Engineer: The target is the archaeal sulfur reduction protein DsrE, possibly a single domain of it.

Target sequence: MTKKIIVIVTQPPYGKEEAYGAIPLASAQTAVDNEAEVIFVSGGVHSVVKGQQTGYGSPAVWKKDVPSIENEIKEHLDIVNFYVVDSYLKKRGISDNEIIEGVKKITLSNLTDKILESDVTLVF

Starting heavy (HC) and light (LC) chains, each numbered sequentially: VH: EVQLQESGPSLVKPSQTLSLTCSVTGDSDTHGALSWIRKFPGNKLEYMGYILSSGITGYHPSLKSRISITRDTSKNQYYLQLNSVTTEDTATYYCARVQLKYWGQGTSVTVSS VL: DIVLTQSPATLSVTPGDSVSLSCRASQSVDDYLHWYQQKSHESPRLLIKYASTLVSGIPSRFSGSGSGTDFTLSINSVETEDFGMYFCQQSKRKILTFGGGTKLEIK

Analyst: All structures and effects here are computed rather than measured, with outcomes drawn from comparing predicted interfaces.

Engineer: What does phenylalanine in place of HC Gln99 do?

Analyst: It gives a predicted loss. The glutamine, in CDR-H3, lies against target Leu77, while the variant has no reliable pose. A rigid ring may fit poorly there.

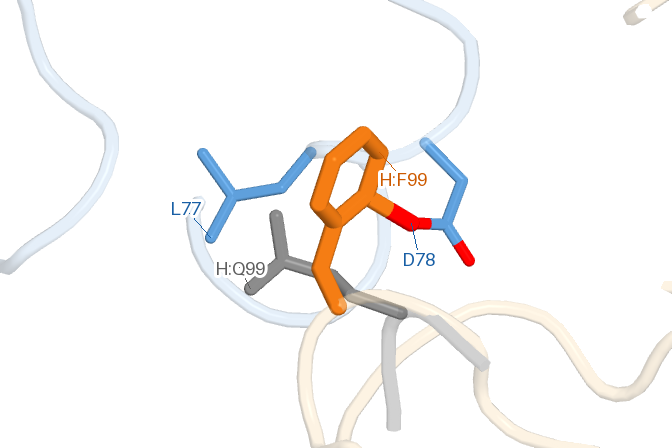
Phenylalanine in place of HC Gln99 near target Leu77 and Asp78, with the old side chain gray, the new orange and the target blue. Throughout, dashed lines are the polar contacts of just the one model drawn; only those that persist from model to model count as bonds in the text.

Engineer: What about asparagine in place of HC Gly32, with alanine in place of LC Arg93?

Analyst: The predicted loss is large. Gly32 makes a backbone hydrogen bond to target Glu75, and Arg93 grazes target Glu35. The variant finds no dependable placement, and either mutation could be responsible.

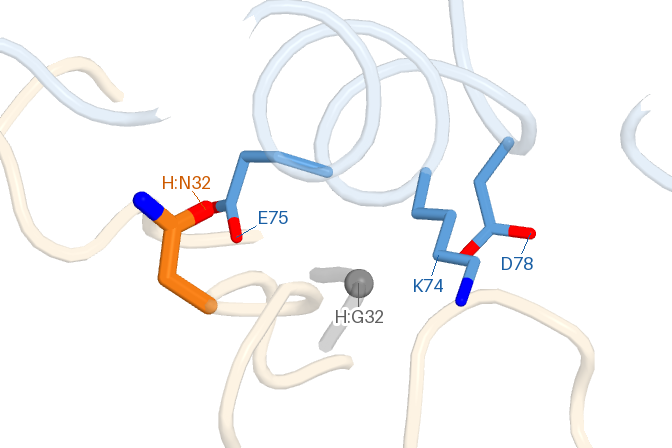
Asparagine in place of HC Gly32, laid onto the earlier pose near target Lys74, Glu75 and Asp78.

Engineer: And glutamate in place of LC Asp30, with lysine in place of LC Arg93?

Analyst: That step brings a predicted gain and becomes the running best. Asp30, in CDR-L1, has no lasting contact, but the longer glutamate hydrogen-bonds to target Tyr83 and forms a salt bridge with target Lys114. In CDR-L3, Lys93 packs and pairs charges with target Glu35, which arginine only brushes. Either or both could contribute.

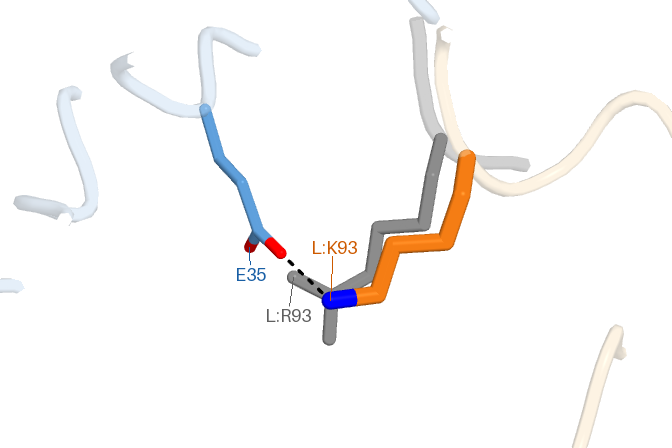
Lysine in place of LC Arg93 beside target Glu35.

Engineer: How does histidine in place of LC Lys94 fare?

Analyst: It is a predicted gain, and carries forward. Both side chains rest on target Thr30. Elsewhere, HC Leu52 picks up packing with target Glu75 and His76, and LC Leu96 with target Asp78, while HC Ala33 and Gln99 lose backbone hydrogen bonds to Asp78. The benefit may come from this resettling.

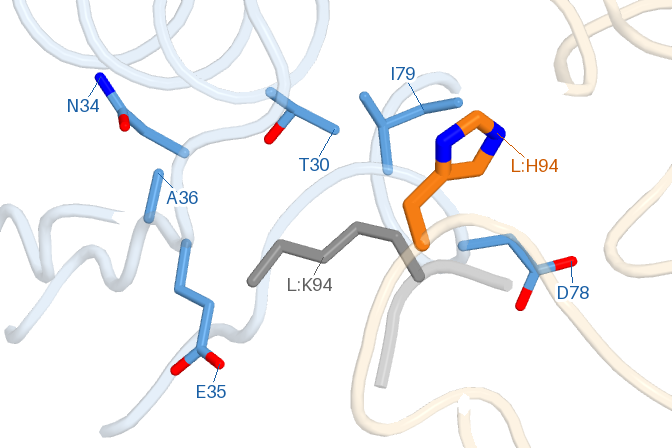
Histidine in place of LC Lys94 near target Thr30, Glu35 and Ile79.

Engineer: What follows from histidine in place of HC Gly32 and phenylalanine in place of LC Tyr32?

Analyst: A large predicted gain makes this the running best. His32, like glycine, only skims target Glu75. Phe32 keeps tyrosine's packing against target Asn81 and Lys104 and adds Tyr83, so the hydroxyl seems dispensable. HC His31 also meets target Pro67, HC Ala33 bonds to Glu75 through its backbone, and LC Glu30 packs against Tyr83. Neither mutation can be credited alone.

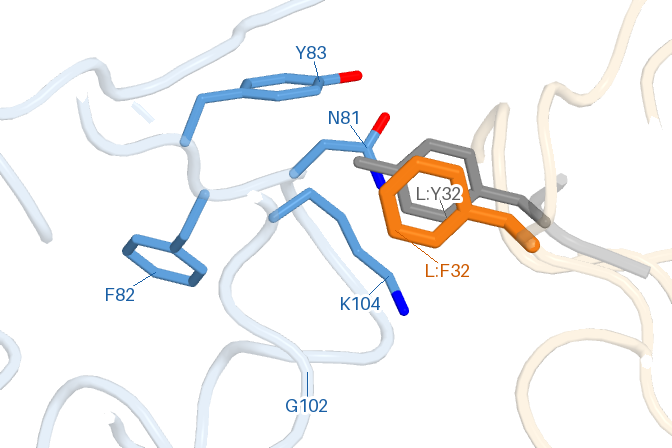
Phenylalanine in place of LC Tyr32 among target Asn81, Tyr83 and Lys104.

Engineer: Suppose we have leucine in place of HC Ala33 and serine in place of HC Thr57?

Analyst: The result is a large predicted loss, with no trustworthy pose. Ala33, in CDR-H1, supplies that backbone bond to target Glu75, whereas Thr57 has no stable contact, so suspicion falls on the leucine.

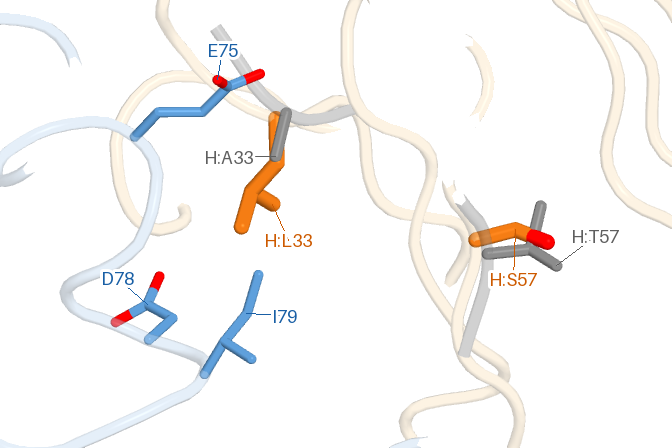
Leucine in place of HC Ala33 and serine in place of HC Thr57, laid onto the earlier pose near target Glu75, Asp78 and Ile79.

Engineer: And leucine in place of HC Ala33 alone?

Analyst: Again the predicted loss is large, so leucine is enough to cause it. No convincing pose emerges. A branched, greasy side chain probably sits badly beside the acidic target Glu75 and Asp78.

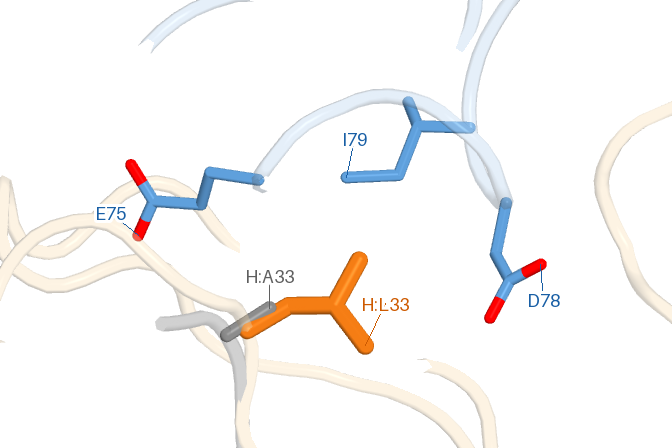
Leucine in place of HC Ala33, laid onto the earlier pose near target Glu75, Asp78 and Ile79.

Engineer: What happens with serine in place of LC Lys93?

Analyst: A large predicted loss follows, and the pose becomes uncertain. Serine has neither the reach nor the charge to reproduce lysine's packing and salt bridge with target Glu35, which suggests that pairing matters.

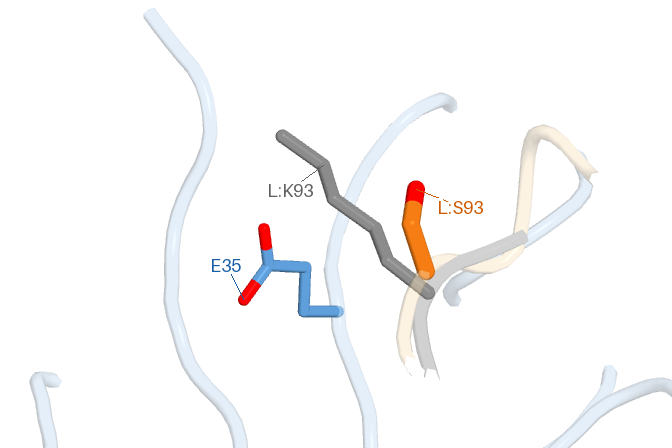
Serine in place of LC Lys93, laid onto the earlier pose near target Glu35.

Engineer: How about glutamine in place of HC Ala33, with lysine in place of HC Tyr50?

Analyst: The prediction is essentially unchanged, so the running best stays. Gln33 keeps the backbone bond to target Glu75 and adds packing there, plus hydrogen bonds to Glu75 and Asp78. Lys50 lies against target Ile79, as tyrosine does, and forms a salt bridge with Asp78. LC Ser91, however, loses its backbone bond to target Asn81. Position 33 can evidently hold a larger, polar residue, at least alongside Lys50.

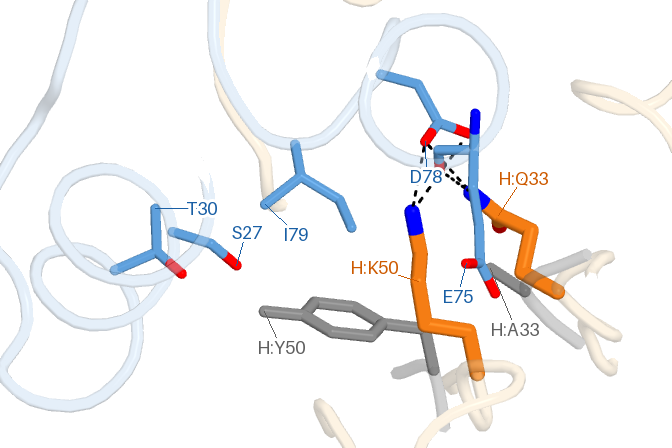
Glutamine in place of HC Ala33 and lysine in place of HC Tyr50 near target Glu75, Asp78 and Ile79.

Engineer: And arginine in place of HC His31, with leucine in place of HC Ala33?

Analyst: This step shows a large predicted loss. The antibody shifts, giving up His31's packing with target Pro67, Ala33's bond to target Glu75, and LC hydrogen bonds to target Asn81. Both new residues make only glancing contact. Since leucine is damaging alone, arginine's effect is unclear.

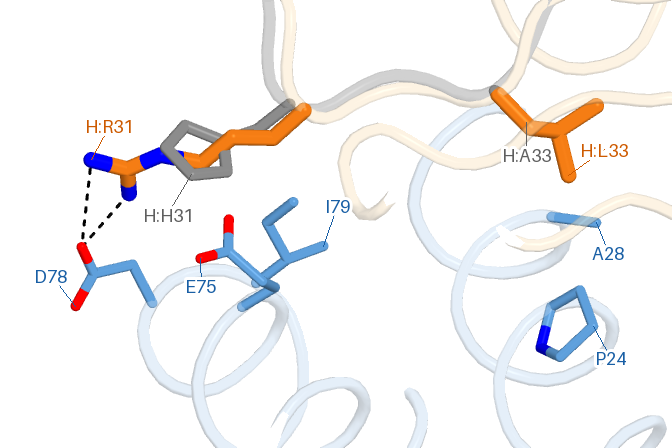
Arginine in place of HC His31 and leucine in place of HC Ala33, with the old binder laid onto the new pose near target Ala28, Glu75 and Ile79.

Engineer: What does serine in place of HC Thr57 do by itself?

Analyst: The predicted effect is neutral, and it is not kept. Neither residue steadily engages the target from this CDR-H2 position, although HC Gln99 acquires a hydrogen bond to the backbone of target Lys74.

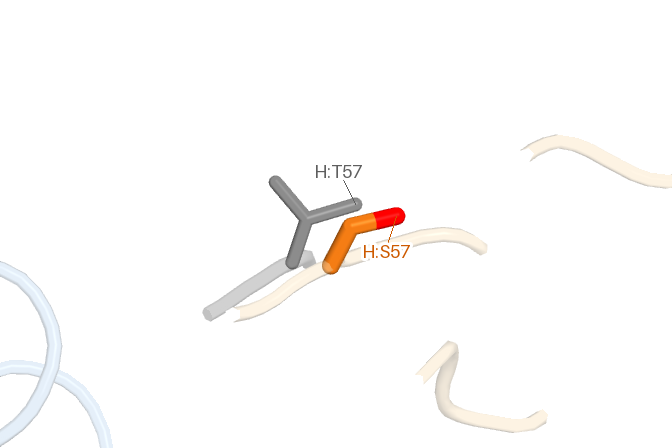
Serine in place of HC Thr57, with no target residue close enough to draw.

Engineer: And glutamate in place of LC Val55?

Analyst: There is no appreciable predicted change, so valine stays. This CDR-L2 position makes no persistent contact with either side chain. The same Gln99 bond appears, again without evident benefit.

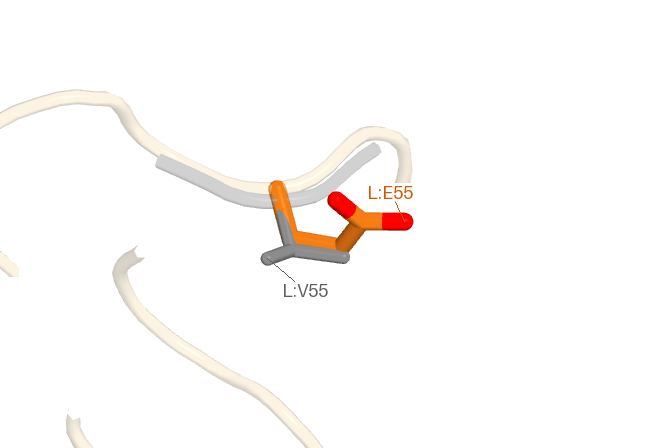
Glutamate in place of LC Val55, with no target residue close enough to draw.

Engineer: What comes of lysine in place of LC Tyr50?

Analyst: It causes a large predicted loss. The tyrosine lies against target Gly102 and Lys104, which lysine scarcely reaches. Hydrogen bonds from HC Ala33 to target Glu75 and LC Lys92 to target Asn81 also disappear. The likely cost is trading a broad ring for a positive charge near another lysine.

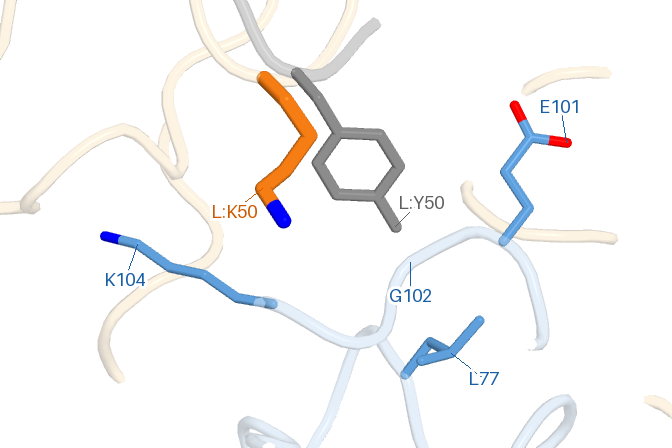
Lysine in place of LC Tyr50 near target Glu101, Gly102 and Lys104.

Engineer: How do valine in place of HC Thr57 and tyrosine in place of LC Lys49 perform?

Analyst: Together they produce a large predicted loss and no settled pose. Lys49, a framework residue, packs and forms a salt bridge with target Glu101. Removing its charge is the likelier cause, since Thr57 has no steady partner, but neither mutation is isolated.

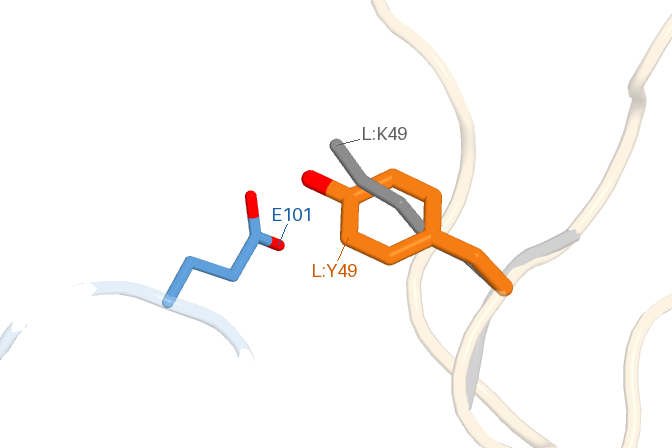
Tyrosine in place of LC Lys49, laid onto the earlier pose near target Glu101.

Engineer: What about proline in place of HC Leu100, with lysine in place of LC Glu30?

Analyst: The pair incurs a large predicted loss, leaving the placement unresolved. Glu30 engages target Tyr83 and Lys114, and reversing its charge could repel Lys114, despite the nearby acidic target Glu37. Leu100 only brushes target Asp78, but proline might distort CDR-H3.

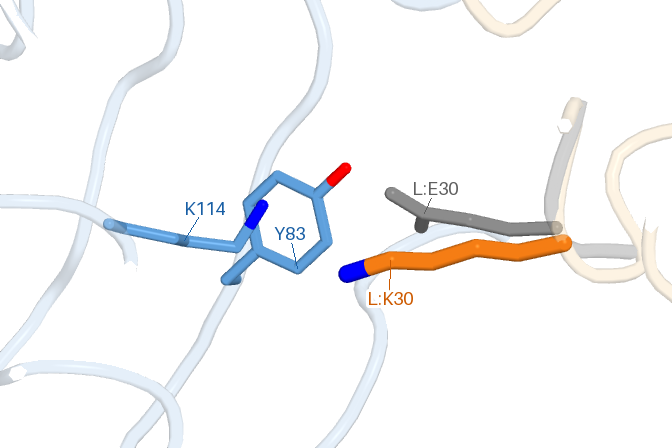
Lysine in place of LC Glu30, laid onto the earlier pose near target Tyr83 and Lys114.

Engineer: And phenylalanine in place of HC Leu52, with tyrosine in place of LC Asp31?

Analyst: Here the prediction is a large loss. Phe52 retains leucine's packing with target Glu75, His76 and Ile79 and adds Ser27. Tyr31 bonds to the backbone of target Gly102 but forfeits aspartate's salt bridge with target Lys104. LC Phe32 also leaves Lys104, and LC Lys92 loses its Asn81 bond. The new contacts apparently cannot compensate, though the blame cannot be divided.

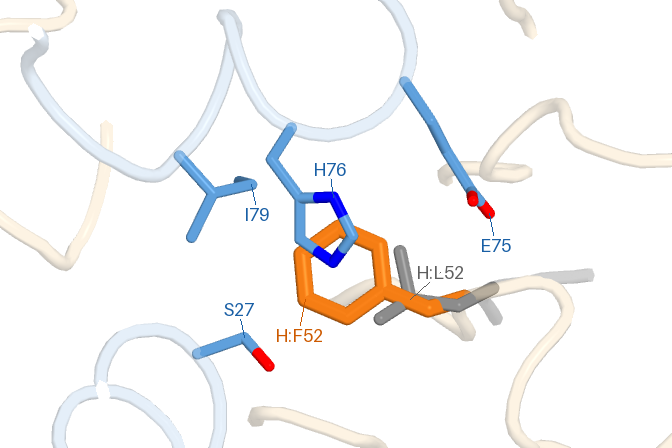
Phenylalanine in place of HC Leu52 near target Ser27, Glu75, His76 and Ile79.

Engineer: What of tyrosine in place of HC His32, with arginine in place of HC Ser53?

Analyst: They yield a predicted loss. Tyr32 packs against target Lys74, whereas histidine skims target Glu75. Arg53 reaches target Pro67 and keeps the backbone bond to Glu75, but lacks serine's additional hydrogen bond. The Ala33 bond to Glu75 and Lys92 bond to Asn81 vanish too. Weaker anchoring may outweigh the extra packing.

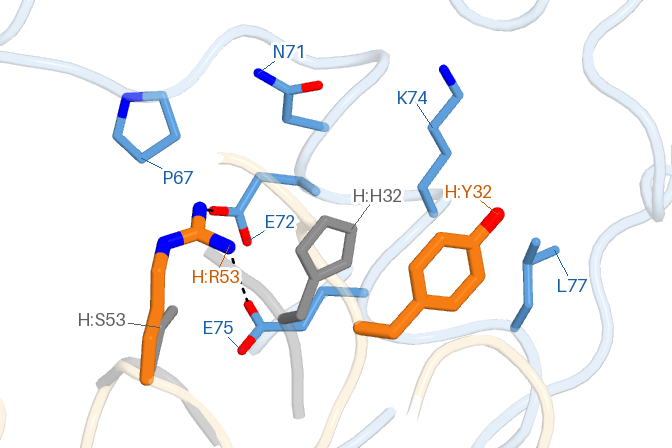
Tyrosine in place of HC His32 and arginine in place of HC Ser53 near target Pro67, Lys74 and Glu75.

Engineer: Which design comes out best?

Analyst: The one carrying HC His32 with LC Glu30, Phe32, Lys93 and His94. It has a confidently modelled interface and a large predicted gain over the start.

Final sequences: VH: EVQLQESGPSLVKPSQTLSLTCSVTGDSDTHHALSWIRKFPGNKLEYMGYILSSGITGYHPSLKSRISITRDTSKNQYYLQLNSVTTEDTATYYCARVQLKYWGQGTSVTVSS VL: DIVLTQSPATLSVTPGDSVSLSCRASQSVEDFLHWYQQKSHESPRLLIKYASTLVSGIPSRFSGSGSGTDFTLSINSVETEDFGMYFCQQSKKHILTFGGGTKLEIK

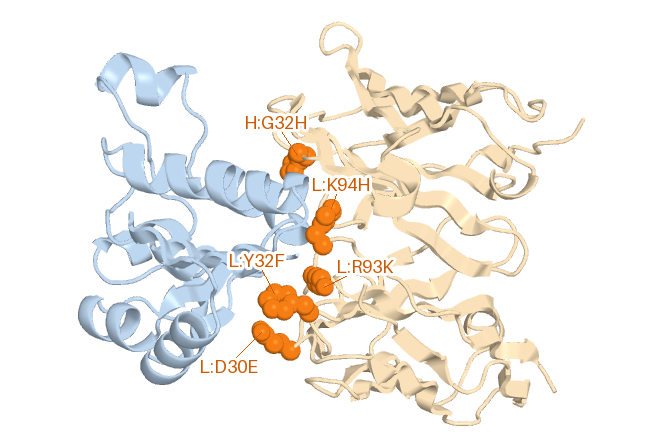
The whole final complex, with the target pale blue, the binder pale orange and side chains differing from the start as orange spheres.

Engineer: What does this target want from a binder?

Analyst: The predictions favor complementary charges on the LC: lysines at 49, 92 and 93 facing target Glu101, Glu37 and Glu35, with Glu30 and Asp31 facing target Lys114 and Lys104. They favor aromatic rings at LC 32 and 50 around Lys104, and histidine at LC 94 against target Thr30.

On the HC, they favor Ala33 and Ser53 hydrogen-bonding to target Glu75, His31 against Pro67, Leu52 against Glu75, His76 and Ile79, and Gln99 beside Leu77 and Asp78.

They disfavor leucine at HC 33, phenylalanine at HC 99, serine at LC 93 and lysine at LC 50. Combinations that remove salt bridges also fare poorly, and added contacts alone do not ensure a predicted gain.